# Interface swaps in a minibinder against SecB

The target is the preprotein translocase subunit SecB, from an unclassified bacterium.

Target sequence: MMNEEIKSVLRFENYIVKKVLFEYNLQYNNEEAIDIKFDVDADYCVNEEDGSMQVTLETYVFNGEDKTKYPFSMEMEVVGFFSISNVSEEQIENFKPNAVAILFPYVRALISSYTANANVTPLILPPINVNQLLRSKK

Starting binder sequence: MEKLKEILEKLLKKVREEKLDVYVFIENNGYQIADNLQYLAESPGALEEEIIKKIEEYKKDIEEAKKVLKKLEEVEKELEKMLKEVEEMMQ

All structures and binding changes described here are computed predictions, not measurements.

## 1. E17I+D35H+L69M

E17I+D35H+L69M ranks lower than the starting design, which remains the parent sequence. In the parent, binder D35 rests against target P105 and forms a salt bridge with target R108, while binder E17 only grazes target Q91 and binder L69 has no steady contact. The mutant cannot be placed reliably, so its contacts are unknown. Losing the negative charge beside the arginine is a plausible cause, though no swap is isolated.

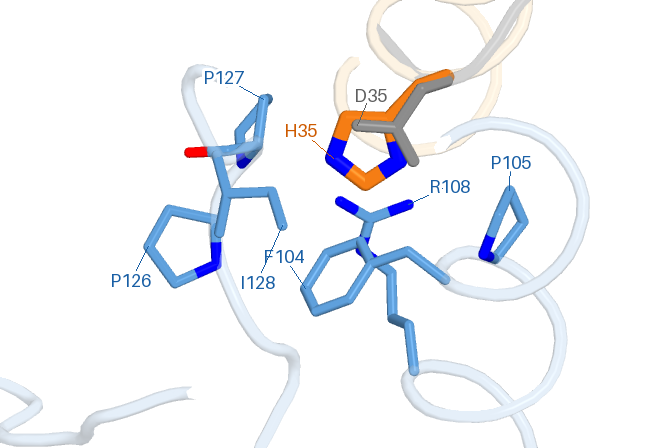
Binder D35H overlaid on the parent's pose, with the old side chain gray, the new one orange and target residues, including P105 and R108, blue. Each close-up shows one of several predicted models, with close polar atoms joined by dashes; a bond that most other predictions lack is treated as absent in the text.

## 2. Y23L+E73F

Y23L+E73F is predicted to destabilize the complex. Binder Y23 lies against target M2 and I6, whereas binder E73, on the second helix, makes no lasting contact. The mutant's pose is uncertain. Leucine may cover the target's N-terminal patch less well than an aromatic ring, but E73F could also contribute.

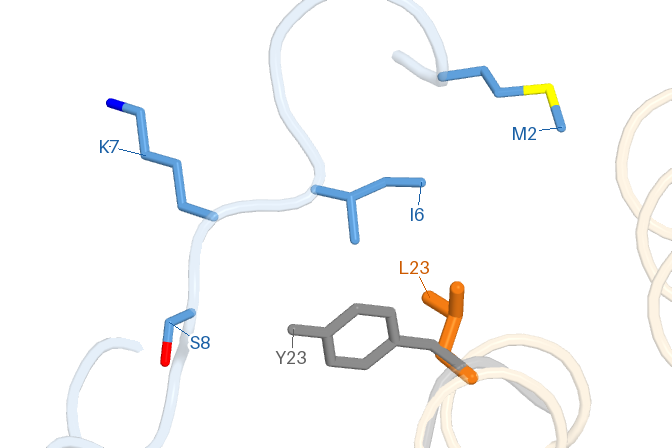
Binder Y23L beside target M2, I6, K7 and S8.

## 3. E17D+N28L

E17D+N28L gives a predicted gain and becomes the parent sequence. The shorter binder D17 hydrogen-bonds to target Q91, which glutamate only brushed. Binder L28 gives up asparagine's hydrogen bonds to target N98 and the P97 backbone, and packs against those residues instead. Binder Q32 also gains a hydrogen bond to the backbone of target I128. Nonpolar packing appears to be an acceptable substitute at position 28, although either swap could drive the gain.

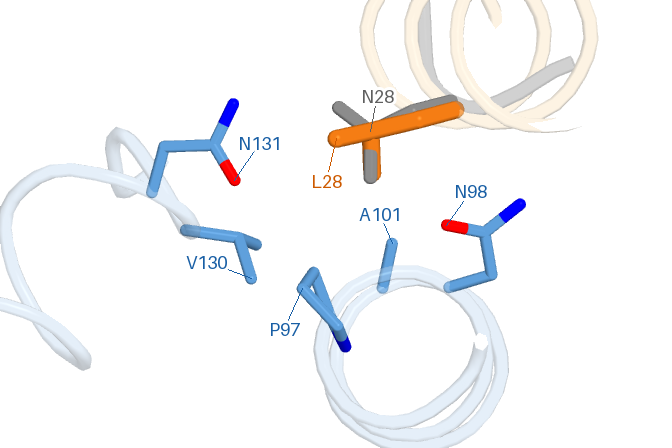
Binder N28L among target P97, N98, A101 and V130.

## 4. D17E+E27L+G30I

D17E+E27L+G30I is expected to reduce affinity sharply. In the parent, binder D17 and E27 hydrogen-bond to target Q91 and N98 respectively, and binder G30 has no steady partner. No dependable pose emerges for the mutant. Leucine cannot supply the side-chain bond at 27, and isoleucine adds bulk where there was none, so several explanations remain open.

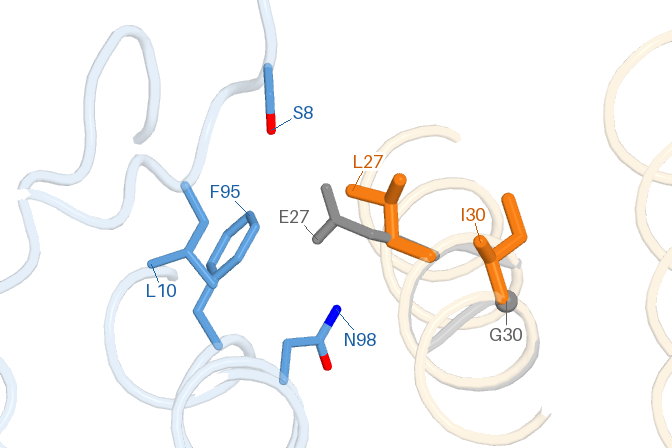
Binder E27L and G30I overlaid on the parent's pose, near target S8, L10, F95 and N98.

## 5. D17K+L20V+D21A

D17K+L20V+D21A brings a large predicted loss. The parent's L20 nestles against target V87, Q91 and F95, flanked by hydrogen bonds from binder D17 to target Q91 and from binder D21 to target N94. Reversing one charge, removing another and shortening the leucine may be too much for this patch at once, but the mutant's placement is too uncertain to tell.

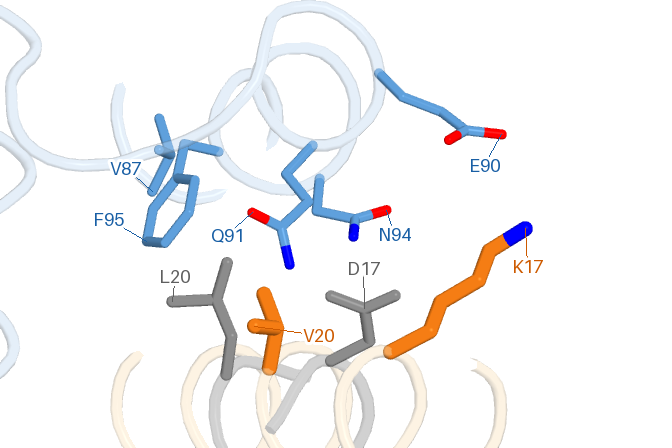
Binder L20V and D17K with target V87, E90, Q91, N94 and F95.

## 6. L20T

L20T makes the design far less likely to bind, by the model. The mutant has no reliable pose, but here the loss belongs to a single swap. Threonine is shorter and more polar than leucine, and its branching near the backbone suits a helix less well. It probably cannot replace leucine's packing on target V87, Q91 and F95, which suggests that binder position 20 is a hydrophobic anchor.

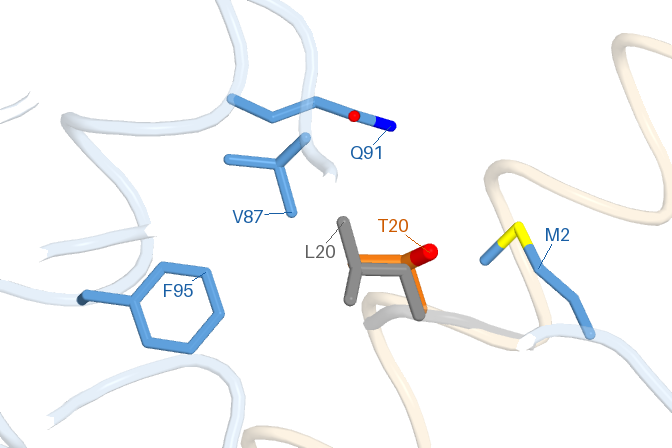
Binder L20T overlaid on the parent's pose, facing target V87, Q91 and F95.

## 7. L20V+E27Q

L20V+E27Q ranks lower than the parent sequence. Binder V20 still meets target V87, Q91 and F95, and binder Q27 keeps the hydrogen bond to target N98. Binder D17, however, trades its hydrogen bond to target Q91 for packing and a backbone bond, and sits near the like charge of target E90. Binder D35 also loses its packing on target P105. These indirect changes may explain the loss, and either swap could cause them.

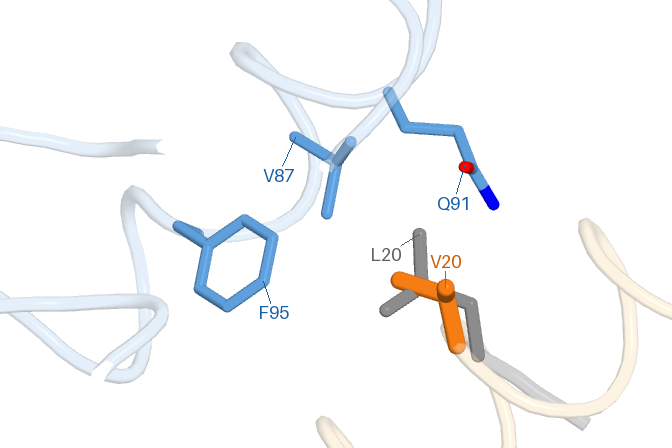
Binder L20V against target V87, Q91 and F95.

## 8. E27L+L28N+Y39E

E27L+L28N+Y39E is predicted to destabilize the complex greatly. In the parent, binder Y39 lies along the nonpolar target loop I124–P127, binder E27 bonds to target N98, and binder L28 covers target P97 and N98. The model cannot confidently seat the mutant. A carboxylate seems a poor match for that loop, though the other swaps also alter established contacts.

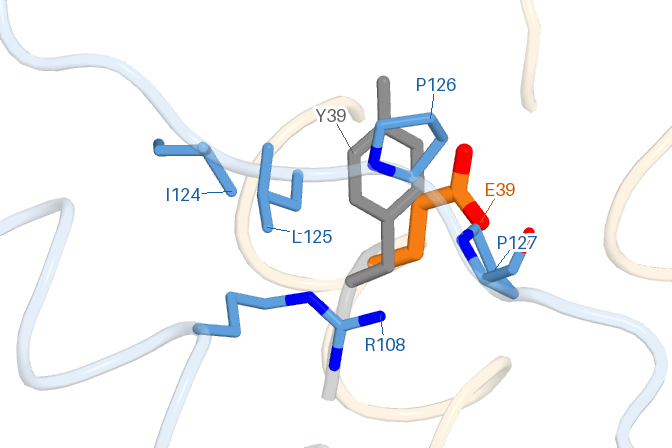
Binder Y39E overlaid on the parent's pose, beside target R108 and I124–P127.

## 9. D35E+Y39L

D35E+Y39L ranks far lower, and its contacts cannot be read with confidence. Glutamate keeps the charge that binder D35 offers target R108 but carries it farther out. Leucine keeps binder position 39 hydrophobic but lacks the flat ring that covers target I124–P127. The result suggests that length or shape matters at one or both sites, beyond chemical class.

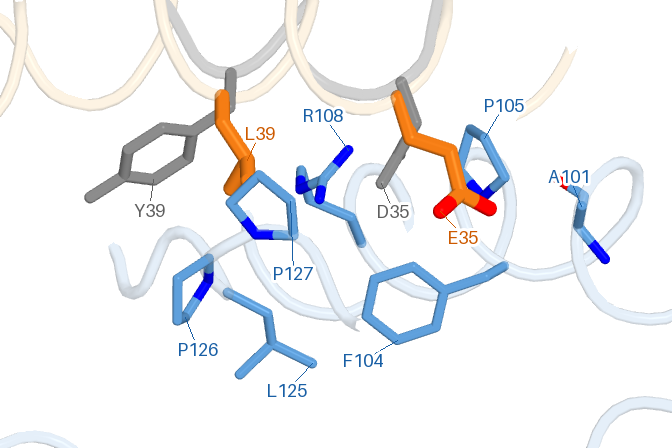
Binder Y39L and D35E overlaid on the parent's pose, near target P105, R108 and L125–P127.

## 10. L20S+Q32F+Y39L

For L20S+Q32F+Y39L, the predicted loss is large, and no trustworthy pose results. Serine removes most of the binder's nonpolar surface facing target V87 and F95. Phenylalanine cannot reproduce the hydrogen bond from binder Q32 to the target I128 backbone, and Y39L again takes the ring away from the target loop. Any of these could contribute.

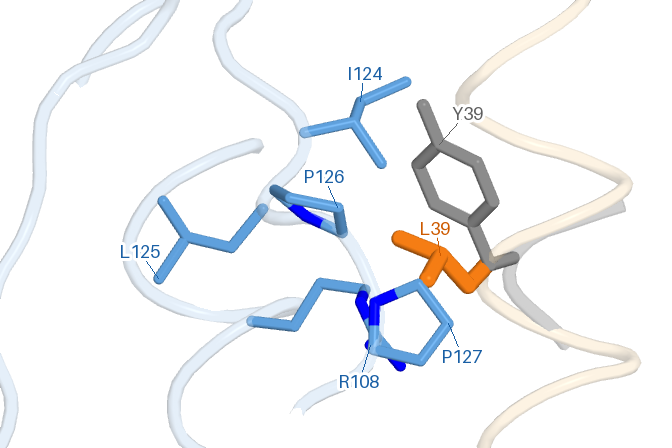
Binder Y39L overlaid on the parent's pose, alongside target R108 and I124–P127.

## 11. Q32N+Y39F

Q32N+Y39F leaves predicted affinity about unchanged and is not carried forward. Binder F39 covers target I124–P127 as tyrosine does, suggesting that the ring matters more than the hydroxyl. The shorter binder N32 loses the bond to the target I128 backbone and only skims target A101 and V130. New backbone hydrogen bonds, linking binder D35 to target R108 and binder Q38 to target P105, may compensate.

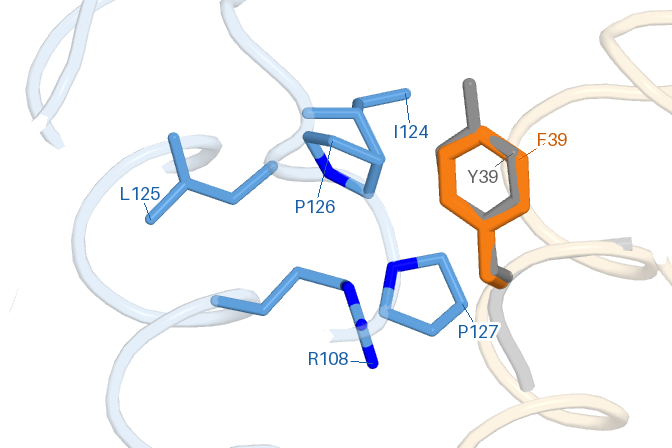
Binder Y39F with target R108 and I124–P127.

## 12. N29L

N29L is expected to reduce affinity greatly. Binder N29 has no steady contact with the target, and the mutant has no dependable pose, so the contacts do not explain this result. An effect on the binder's own structure is possible.

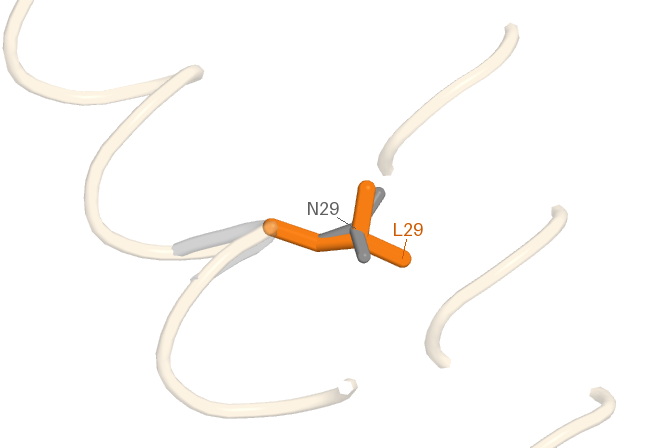
Binder N29L overlaid on the parent's pose, with no target residue close enough to draw.

## 13. L20F+L28S

With L20F+L28S, the model finds binding much less likely and settles on no clear arrangement. Phenylalanine may be too bulky for the space binder L20 occupies by target V87, Q91 and F95. Serine, meanwhile, offers little of the surface that binder L28 presents to target P97 and N98. The two effects cannot be separated.

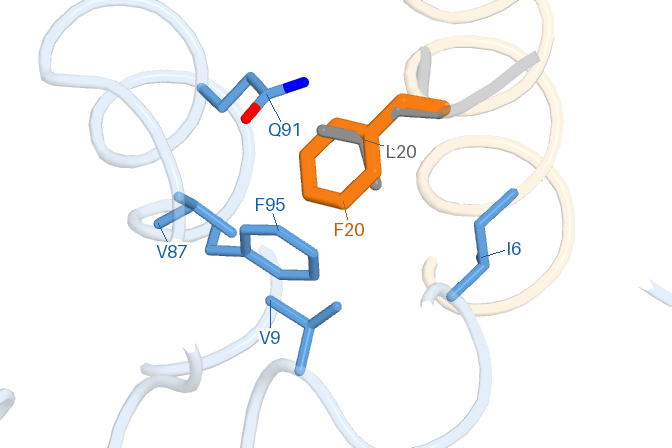
Binder L20F among target I6, V9, V87, Q91 and F95.

## 14. Y31L

Y31L is predicted to stabilize the complex and joins the parent sequence. Just before the swap, binder Y31 packs only on target I102, whereas L31 reaches target N98, A101 and I102. A compact aliphatic side chain seems to fit this face of the target helix better than a large ring. The gain comes despite binder Q32 losing its hydrogen bond to the target I128 backbone.

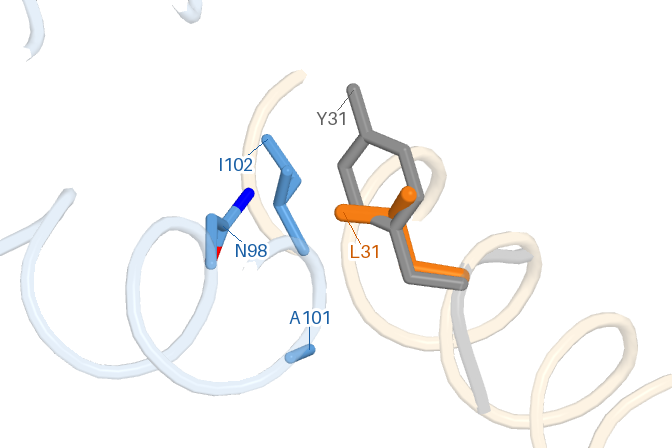
Binder Y31L facing target N98, A101 and I102.

## 15. Y39R+L47F

Y39R+L47F ranks far below the parent sequence. The parent's Y39 spreads across target I124–P127, while L47, in the binder's loop, only brushes target P126. The mutant's contacts are unresolved. A flexible, charged arginine probably suits this nonpolar stretch poorly and might be repelled by target R108, but a role for L47F cannot be excluded.

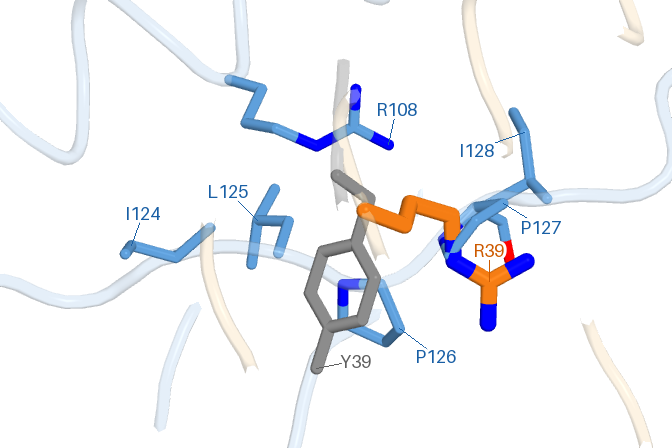
Binder Y39R overlaid on the parent's pose, near target R108 and I124–I128.

## 16. Y23W+E42D

Y23W+E42D produces a large predicted loss. In this parent, binder Y23 has only light contact with target I6 and S8, and binder E42 leans on target I124. Tryptophan might crowd the target's N-terminal segment, or aspartate might fall short of the isoleucine. Without a reliable mutant pose, these modest contacts do not account for so large a drop.

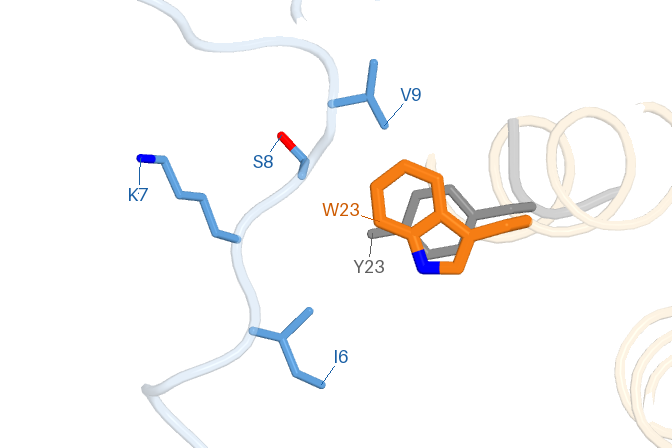
Binder Y23W overlaid on the parent's pose, beside target I6, K7, S8 and V9.

## 17. Q32F+D35K

Q32F+D35K is predicted to destabilize the complex severely. Binder Q32 rests on target V130, and binder D35 touches target P105 while holding target R108 through a salt bridge and a backbone hydrogen bond. The mutant cannot be positioned with confidence. Lysine would be expected to repel the arginine, and the larger ring at 32 may add to the penalty.

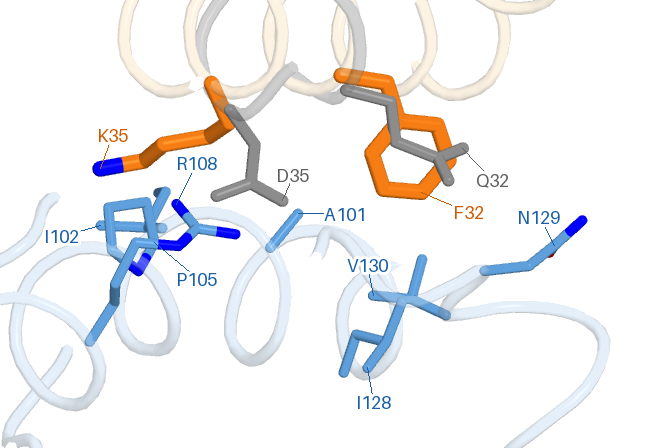
Binder D35K and Q32F overlaid on the parent's pose, with target P105, R108, I128 and V130.

## 18. D21S+V24A

D21S+V24A is expected to enhance affinity, and both swaps are carried forward. Binder S21 gives up aspartate's hydrogen bond to target N94 and now hardly reaches it. Binder A24 keeps valine's contact with target F95 and the backbone hydrogen bond with target N98, and adds packing on target N94. Elsewhere, binder Y23 meets target F95 and binder Q32 regains its bond to the target I128 backbone. Smaller side chains may let the helices sit closer, though neither swap is tested alone.

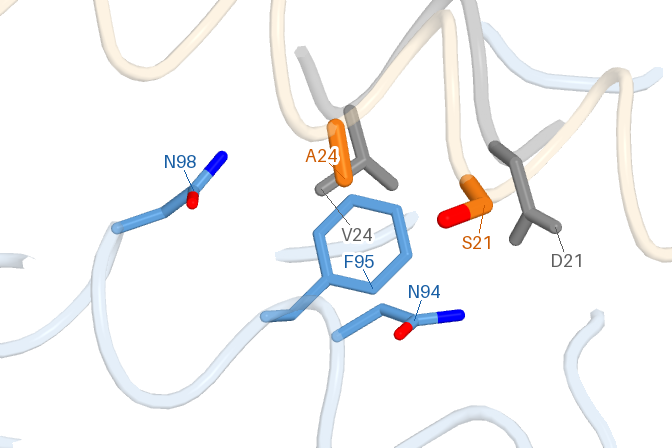
Binder V24A and D21S opposite target N94, F95 and N98.

## 19. K19M+L47Y+K54E

K19M+L47Y+K54E ranks higher and becomes the parent sequence. Neither lysine had a steady target contact; now binder M19 lies against target M2, and binder E54 grazes target N129. Binder Y47 packs on target P126, which leucine scarcely reached, a familiar pairing of an aromatic ring with proline. New hydrogen bonds join binder Q32 to the target V130 backbone and binder Y58 to target N129, while binder E42 leaves target I124. Wider coverage at the edges of the interface may explain the gain, which belongs to the swaps as a group.

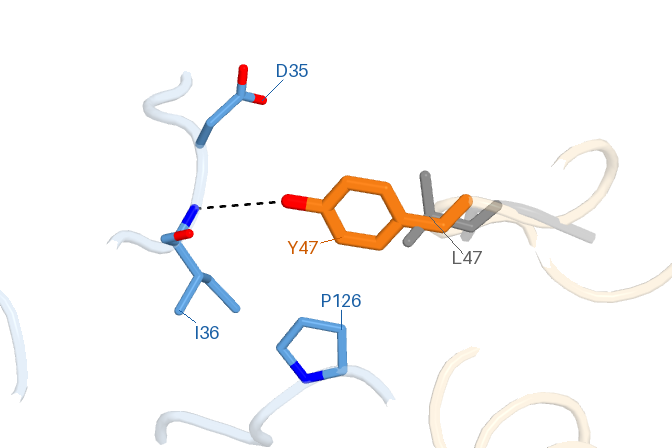
Binder L47Y near the target's D35, I36 and P126.

## Final design

Mutant 19 is the best overall. It ranks far higher than the start, has a confidently predicted interface and carries E17D+K19M+D21S+V24A+N28L+Y31L+L47Y+K54E.

Final binder sequence: MEKLKEILEKLLKKVRDEMLSVYAFIELNGLQIADNLQYLAESPGAYEEEIIKEIEEYKKDIEEAKKVLKKLEEVEKELEKMLKEVEEMMQ

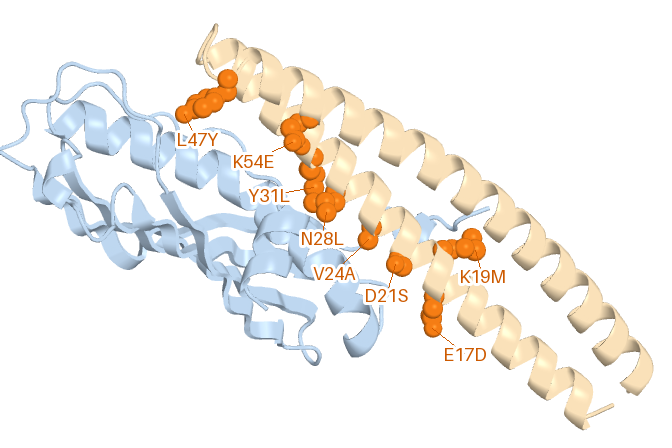
The whole final complex, with the target pale blue, the binder pale orange and side chains that differ from the start as orange spheres.

## What SecB wants from a binder

The predictions favor a helix with closely sized nonpolar side chains: binder L20 against target V87 and F95, binder L28 against target P97 and N98, and binder L31 against target A101 and I102. Single swaps support leucine at 20 and 31. Small residues at binder 21 and 24 are favored as a pair. Target loop I124–P127 appears to prefer tyrosine or phenylalanine at binder 39, and binder M19, Y23 and Y47 extend the packing outward.

The favored polar contacts pair binder D35 with target R108, binder D17 with target Q91, binder E27 with target N98, and binder Q32 with the target backbone at I128 and V130.

The predictions argue most directly against binder L20T and N29L, the latter for no evident interface reason. Evidence from combined swaps also counts against other replacements at binder 20, non-aromatic residues at 39, phenylalanine at 32, and replacing binder Y23, E27 or D35.